# Designing a minibinder for RPAP2

The target was the RNA polymerase II subunit B1 CTD phosphatase RPAP2 homolog from Microchiroptera.

Target sequence: MAESARLPSTRQKSRDSRASRKAAGTKQTSTLKQEDASKRKAELEEIVRRKIKFERKALHIVEQLLEENITEEFLKECGKFITPAHYSDVVDERSIIKLCGYPLCHNKLGIVPKQKYKISTKTNKVYDITERKCFCSNFCYKASKFFEAQIPKSPVWVREEERHPDFQLLQEGQRYG

Starting binder sequence: SEARKQRLVNIFQRAVNVWLEQGELTAAEAQELERMFLEQIKQYGPEHFVNARAMMRDILREFQERKAAAAQQ

Computed backbone of the complex, before any changes:
Amino acid sequence: MAESARLPSTRQKSRDSRASRKAAGTKQTSTLKQEDASKRKAELEEIVRRKIKFERKALHIVEQLLEENITEEFLKECGKFITPAHYSDVVDERSIIKLCGYPLCHNKLGIVPKQKYKISTKTNKVYDITERKCFCSNFCYKASKFFEAQIPKSPVWVREEERHPDFQLLQEGQRYG
Amino acid sequence: SEARKQRLVNIFQRAVNVWLEQGELTAAEAQELERMFLEQIKQYGPEHFVNARAMMRDILREFQERKAAAAQQ
């Protein structure tokens, strides 16, 4: 039951004073919760900025890997900052512009004789299925899959420098069947 | 989003140029494909396409459908 009946008028004056102290204590607690919320908001904003930064970097790398003069050291460095999905995009996009899908390869994909005009018929076959057709040779296909397999699947913005893989590249092969 | 859009625009333009050089497109067809690409980007936004392979497949399919519809006129 409300023992607040003890001295209501004195409590009204003390209540204002105690409400002030309760409000000050509540304000203190509120201030700490507001500071904690502001700290968490700042932490979340930093995570978002980092995510955007590295996502933008990965997309830029996909663009860079469509060029014809990719060095081994550049490809290894790129692998640190992309996912396998980004690399798959590189292979696909290189094949669309008639470059061998393996970034270290200088070869163009197939010289196609001018036999038929309609692209959609050929496009359905070309784009549908076979990763091997994105490459000029079995070596480039195997080398590309070998590099791709080493790329971490983790999000690019969470990766730590000391945990980057030491990428290995297949050397252009002596293949003996 | 804007970086993704620019990337898709760039690869689309390079592909069309390569196809023109190889004789797989006429200039009129290339212009129509470019118009269709821009129309889809404007209507659905750049996130509409999952990747460049899907983009090229869908645009070429639409192109053939429009050619078929026009031939029935």

All structures and changes in binding described here were computed, not measured.

## E24D + R53S

In the starting binder, loop residue E24 grazed target K98 and I119, while R53 on helix 3 lay against target D92 and formed a salt bridge with it. Predicted affinity after E24D + R53S stood below that of the parent sequence, the best design so far, which was kept. The mutant could not be placed reliably on the target. Serine cannot replace arginine's charge pairing, a plausible cause, although the shorter acid at position 24 may have contributed.

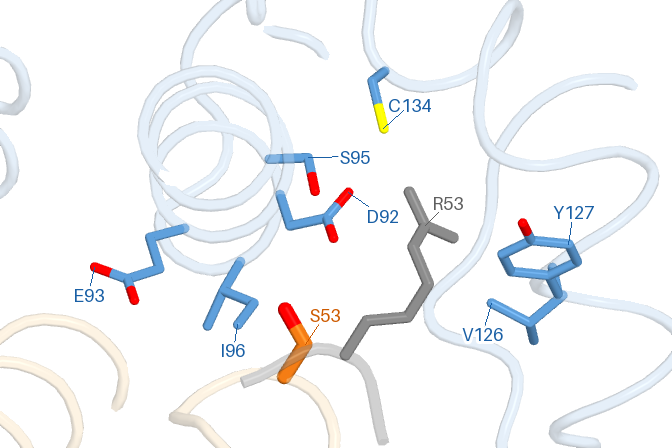
R53S near target D92, S95 and I96, with the old side chain gray, the new one orange and target residues blue. Dashes in these pictures mark polar contacts in a single prediction; the description keeps to bonds found in a majority of the models.

## R7S + V18Y + W19M + L25Y

On binder helix 1, R7 touched target V62 and paired with E93, V18 rested on target K98, and W19 met target I119, which binder loop residue L25 also brushed. With these four substitutions, predicted binding weakened sharply, and the parent stayed. No dependable binding mode emerged. A salt-bridging group was removed and three hydrophobic side chains were reshaped together, so no single substitution could be blamed.

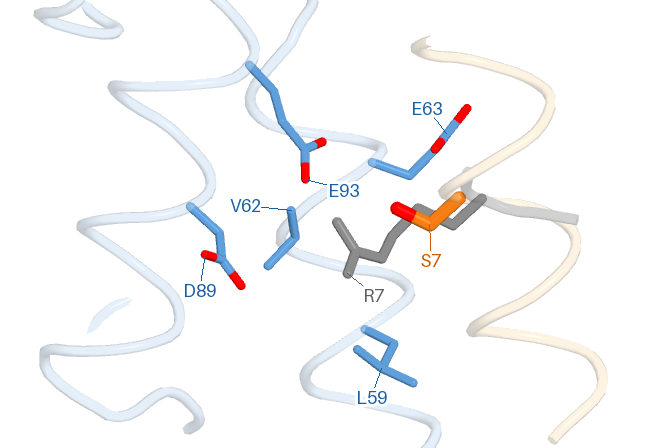
R7S near target V62, E63 and E93, with the mutant laid onto the parent's pose.

## R7K + N10L + V18S + R53Y

Binder N10, on helix 1, hydrogen-bonded to target E63, while R7, V18 and R53 engaged target E93, K98 and D92, respectively. Modelled binding of this mutant showed a large loss relative to the parent, and it was discarded. Its position on the target was uncertain. Leucine cannot hydrogen-bond through its side chain and tyrosine lacks arginine's charge, so several polar contacts may have suffered at once.

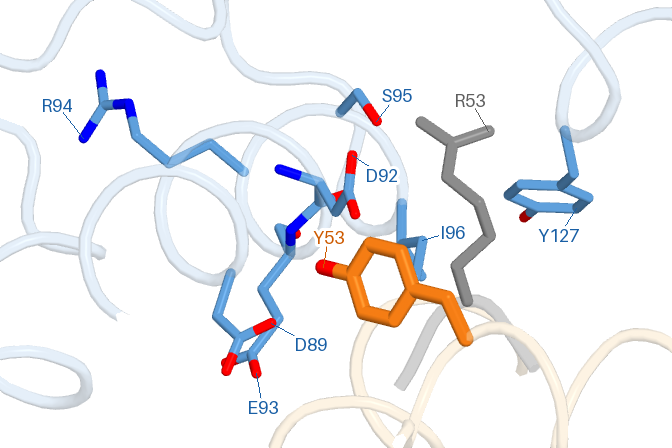
R53Y near target D89, D92 and S95, with the mutant superimposed on the parent's pose.

## A3M + I11L + F49Y + Q64E

Binder I11, on helix 1, lay against target E93 and I97, and Q64, on helix 3, skimmed target S120. Neither A3 on helix 1 nor F49 in a loop made a lasting contact. Benchmarked against the parent, this mutant ranked far higher for predicted binding and became the new parent sequence.

The binder shifted, and its M3 now touched target R56 and L59. L11 retained the contact with target E93, while Y49 and E64 had no steady partners. Binder R7 gained a salt bridge to target E63 as N10 lost its hydrogen bond there. Methionine's longer nonpolar chain plausibly extended the interface, but none of the four substitutions was tested alone.

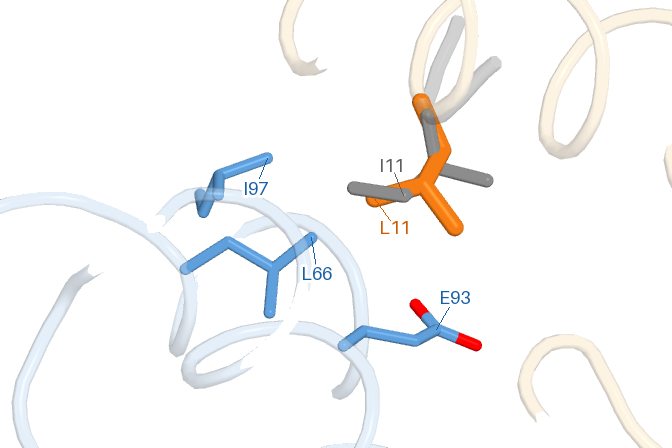
I11L beside target L66, E93 and I97.

## L11M

In the new parent, binder L11 sat against target E93. Replacing it with methionine greatly hurt predicted binding, so leucine stayed. The mutant had no well-defined placement. Since isoleucine had also supported a complex, this site may prefer a compact, branched side chain to a longer, flexible one.

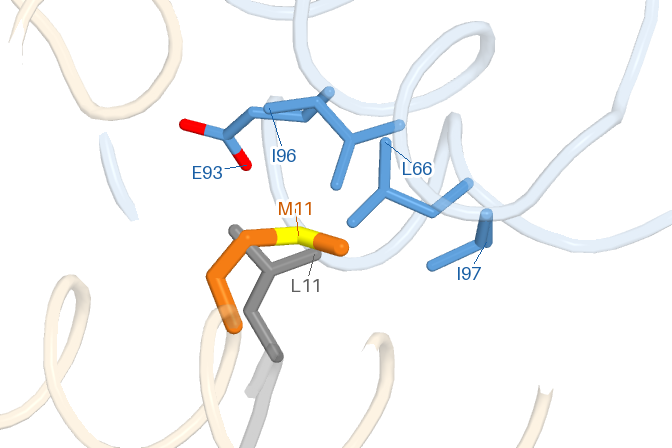
L11M beside target L66, E93, I96 and I97.

## A15S

Binder A15, on helix 1, nestled against target I96. Predicted affinity after A15S fell far below that of the parent, and alanine was retained. No trustworthy complex was obtained. Serine's hydroxyl was probably a poor match for isoleucine, which offers no side-chain hydrogen bond, and serine also favors helices less than alanine does.

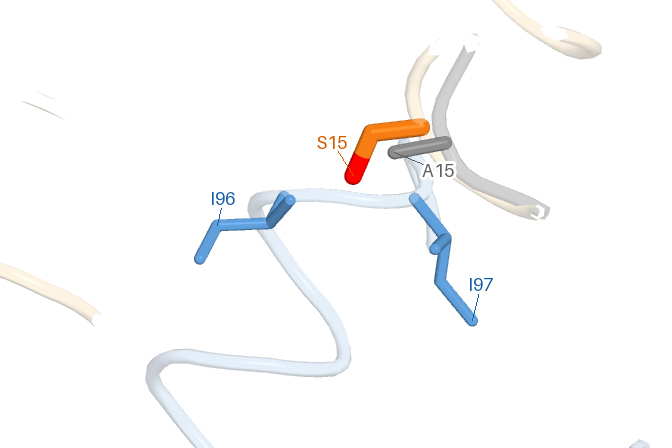
A15S near target I96 and I97, with the mutant overlaid on the parent's pose.

## R7K

Binder R7 now formed salt bridges with both target E63 and E93. With R7K alone, predicted binding weakened greatly, and the parent was unchanged. The mutant could not be positioned with confidence despite keeping its positive charge. Arginine's broad guanidinium group can engage two carboxylates, something lysine's single amino group probably did less well.

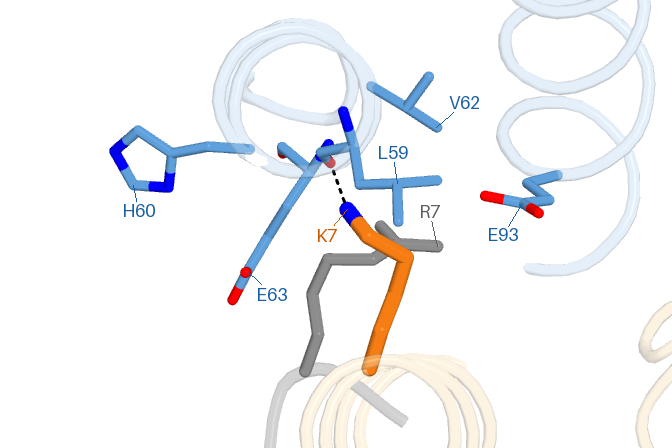
R7K near target L59, E63 and E93.

## M56N

Binder M56, on helix 3, leaned on target I96. Computed binding of the M56N mutant showed a large loss relative to the parent, so it was set aside. Its binding mode was unresolved. A short, polar amide was likely unable to cover the hydrophobic surface that methionine had reached.

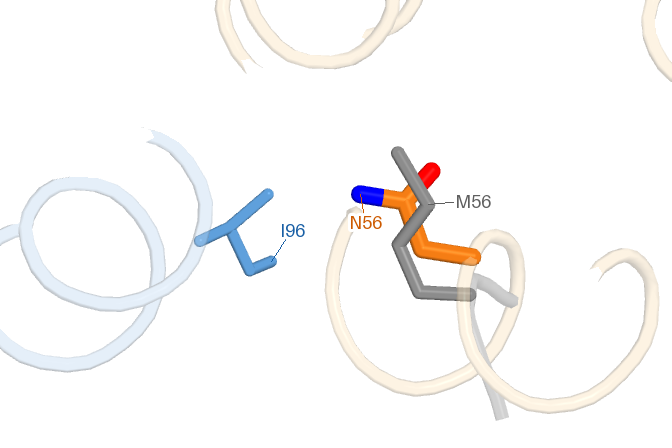
M56N near target I96, with the mutant placed on the parent's pose.

## M56Y

Tyrosine next replaced the same methionine against target I96. Compared with the parent, M56Y ranked higher for predicted binding and was carried forward. Y56 preserved the contact, and binder F12 also came to touch target I96, although binder Q22 lost contact with target K98. Together with the asparagine result, this suggested that position 56 needed ample nonpolar surface, whether from a chain or a ring.

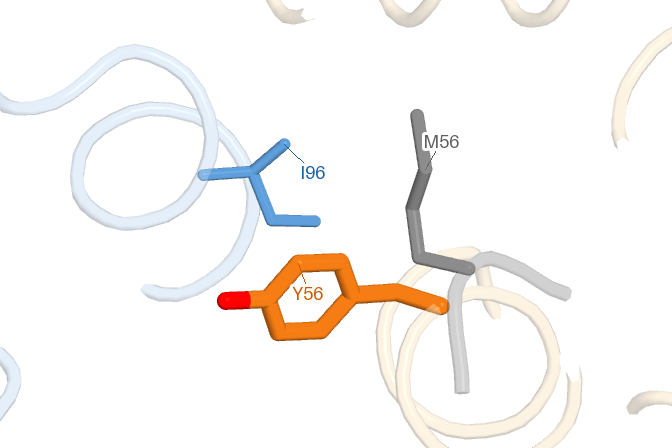
M56Y beside target I96.

## Y56M + R57E

Binder Y56 rested on target I96, while its helix 3 neighbor R57 made only glancing contact with target T130. Y56M + R57E helped predicted binding, and this mutant became the parent sequence.

M56 again met target I96, and E57 had no steady partner. Binder Q22 regained target K98, and E24 reached target I111. Binder F12 left target I96, and R7 still touched target E63 but no longer formed a salt bridge with it. Only R57E separated this mutant from the earlier M56 parent, which tyrosine had already surpassed, so the charge reversal appeared beneficial. Its direct contacts did not explain why, though a more negative binder might suit nearby target lysines.

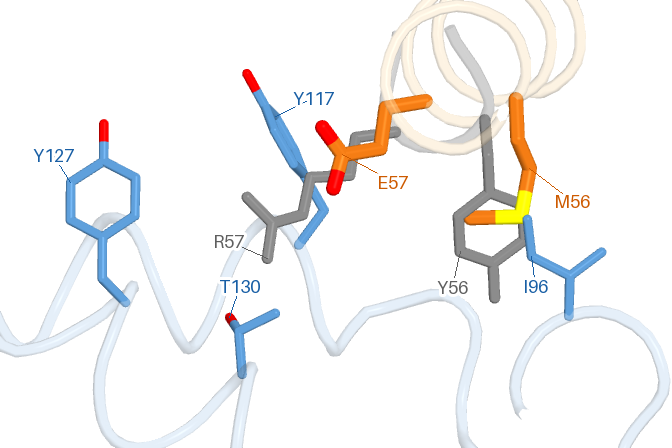
Y56M + R57E near target I96, Y127 and T130.

## V18M + A52G + E64N + K67L

Binder V18 touched target K98, and A52, on helix 3, sat against target E93. E64 and K67, farther along that helix, had no consistent contacts. Predicted affinity after these substitutions stood far below that of the parent, which was retained.

The binder moved. M18 reached target I97 as well as K98, but G52 only grazed target E93 and I96, and binder E24 lost target I111. N64 and L67 remained unengaged. Glycine may have loosened both the helix and the fit, although its effect was not isolated.

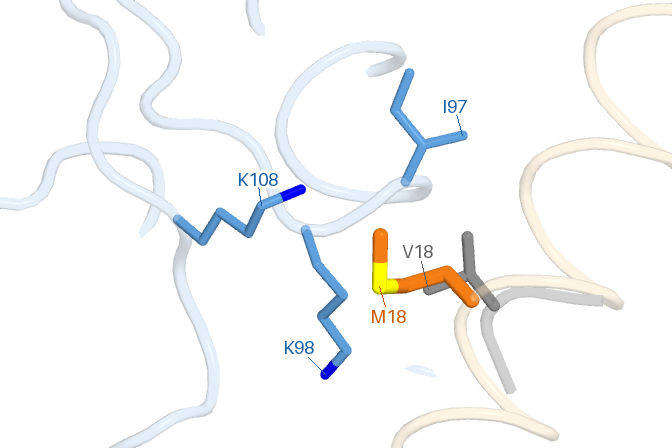
V18M near target I97 and K98, with the parent laid onto the mutant's pose.

## E64L

Binder E64 had no persistent partner on the target. With E64L, predicted binding weakened, and glutamate stayed. Leucine made no steady contact either, leaving the result unexplained by the interface. Removing a negative charge or exposing a hydrophobic group might have been responsible.

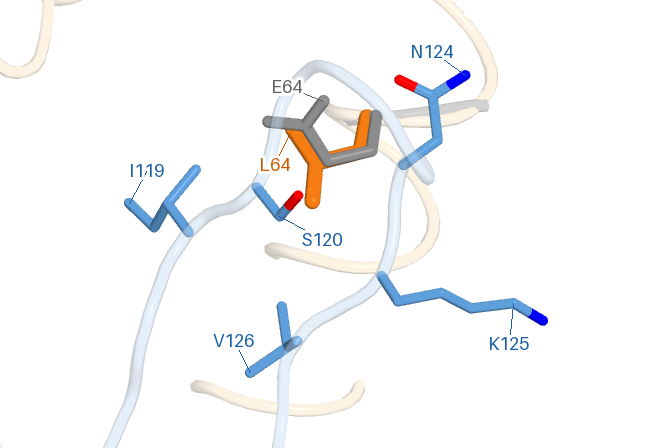
E64L near target I119, S120 and K125, with the parent overlaid on the mutant's pose.

## A52L

The methyl group of binder A52 abutted target E93. Modelled binding of A52L showed a large loss relative to the parent, and the mutant was dropped. L52 met target I96 instead, while binder R7, E24 and R53 lost their close packing with target E63, I111 and D92, respectively. The bulkier side chain probably acted as a wedge, disturbing contacts well beyond its own site.

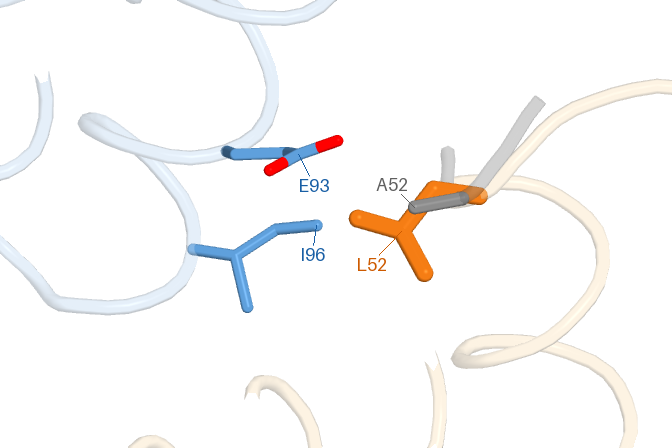
A52L beside target E93 and I96.

## V18A + N51Y

Binder V18 lay on target K98, and loop residue N51 lightly touched target D89 and D92. Against the parent, this mutant ranked far lower for predicted binding and was not kept. A18 contacted target I97 and K98, whereas Y51 found no lasting partner. Binder R14 gained a salt bridge to target E67, and R53 reached target I96. These added contacts did not account for the decline, which could have arisen from either substitution.

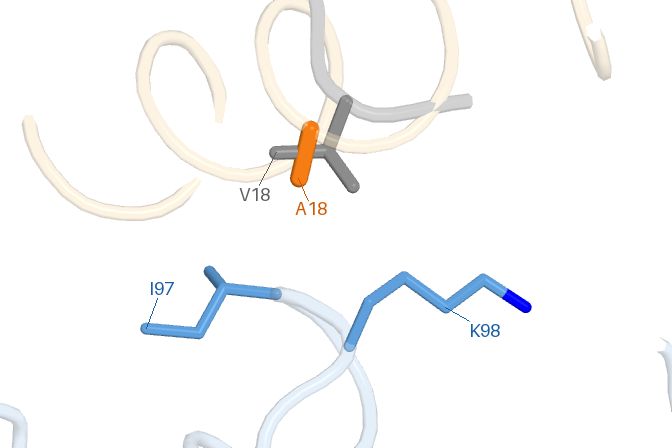
V18A beside target I97 and K98.

## R4L + L11I + Q22R + R53K

On binder helix 1, R4 had no steady contact, L11 touched target E93, and Q22 lay on target K98 while hydrogen-bonding to the backbone of target L109. Binder R53 formed a salt bridge with target D92 and a hydrogen bond with S95. The four substitutions severely hurt predicted binding, so the parent stood.

No reliable arrangement was found. R22 may have been repelled by target K98, and K53 may have failed to reproduce arginine's paired interactions, but the individual effects were unknown.

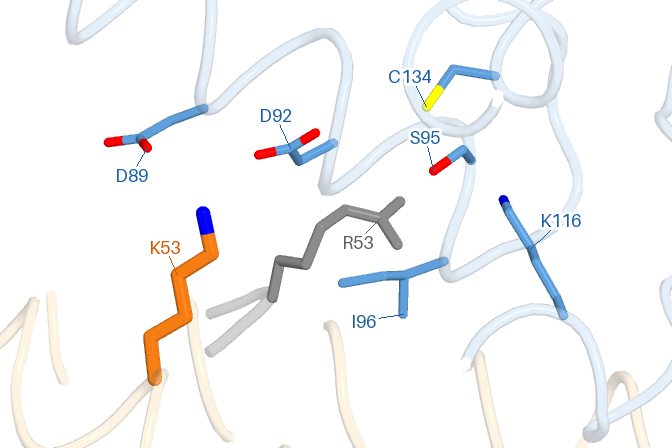
R53K near target D92, S95 and I96, with the mutant laid onto the parent's pose.

## A52M

Methionine was then tried in place of binder A52, next to target E93. Predicted affinity after A52M stood far below that of the parent, and alanine remained. M52 reached target L66, E93 and I97, but the binder shifted and its E24 lost target I111. As with leucine, extra bulk seemed to gain local contact at the expense of the overall fit.

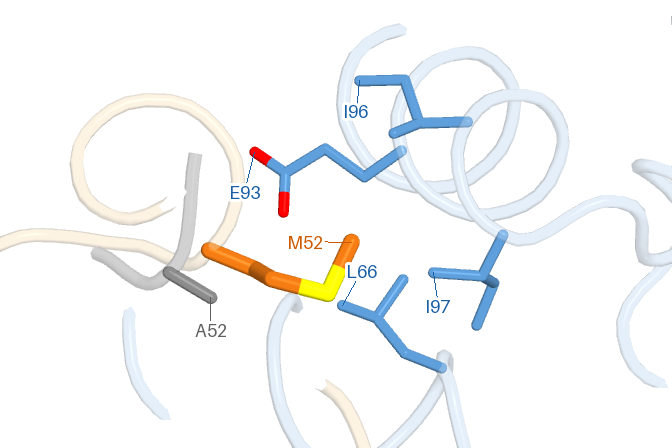
A52M among target L66, E93, I96 and I97, with the parent superimposed on the mutant's pose.

## The final design

The best design was the parent sequence established by Y56M + R57E. It differed from the start by A3M + I11L + F49Y + R57E + Q64E, had a confidently modelled interface and ranked far higher for predicted binding.

Final binder sequence: SEMRKQRLVNLFQRAVNVWLEQGELTAAEAQELERMFLEQIKQYGPEHYVNARAMMEDILREFEERKAAAAQQ

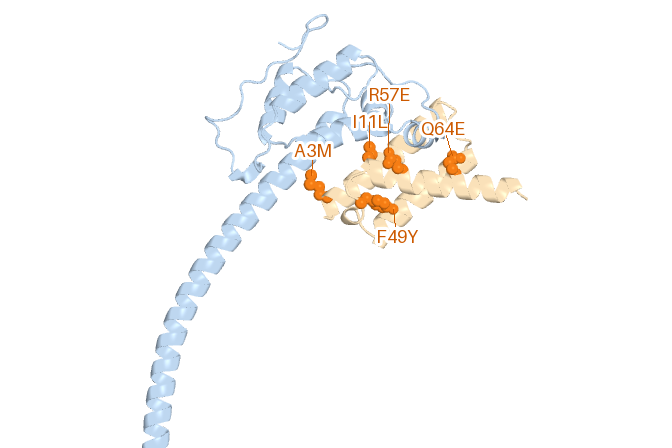
The final complex, with the target pale blue, the binder pale orange and side chains that differ from the start shown as orange spheres.

## What the target wants from a binder

The predictions favored arginines facing the target's acidic residues, with binder R7 at target E63 and E93, and R53 at target D92 and S95. Lysine was a poor substitute at position 7, whereas position 53 was changed only alongside others.

Around target E93 and I96, they favored closely fitted nonpolar groups: branched leucine at binder position 11, alanine at 15 and 52, and methionine or tyrosine at 56. Binder M3 extended the interface to target R56, L59 and H60. Binder V18, W19, Q22 and E24 surrounded target K98, with E24 supplying a salt bridge and W19 and Q22 hydrogen-bonding to the backbone of target I96 and L109, respectively. The individual worth of these five binder residues was not established. Glutamate was favored at binder positions 57 and 64 despite making no steady contact.

The changes to avoid, by these predictions, were small polar side chains against target I96, methionine at binder position 11 and added bulk at 52, where even extra contacts accompanied weaker modelled binding.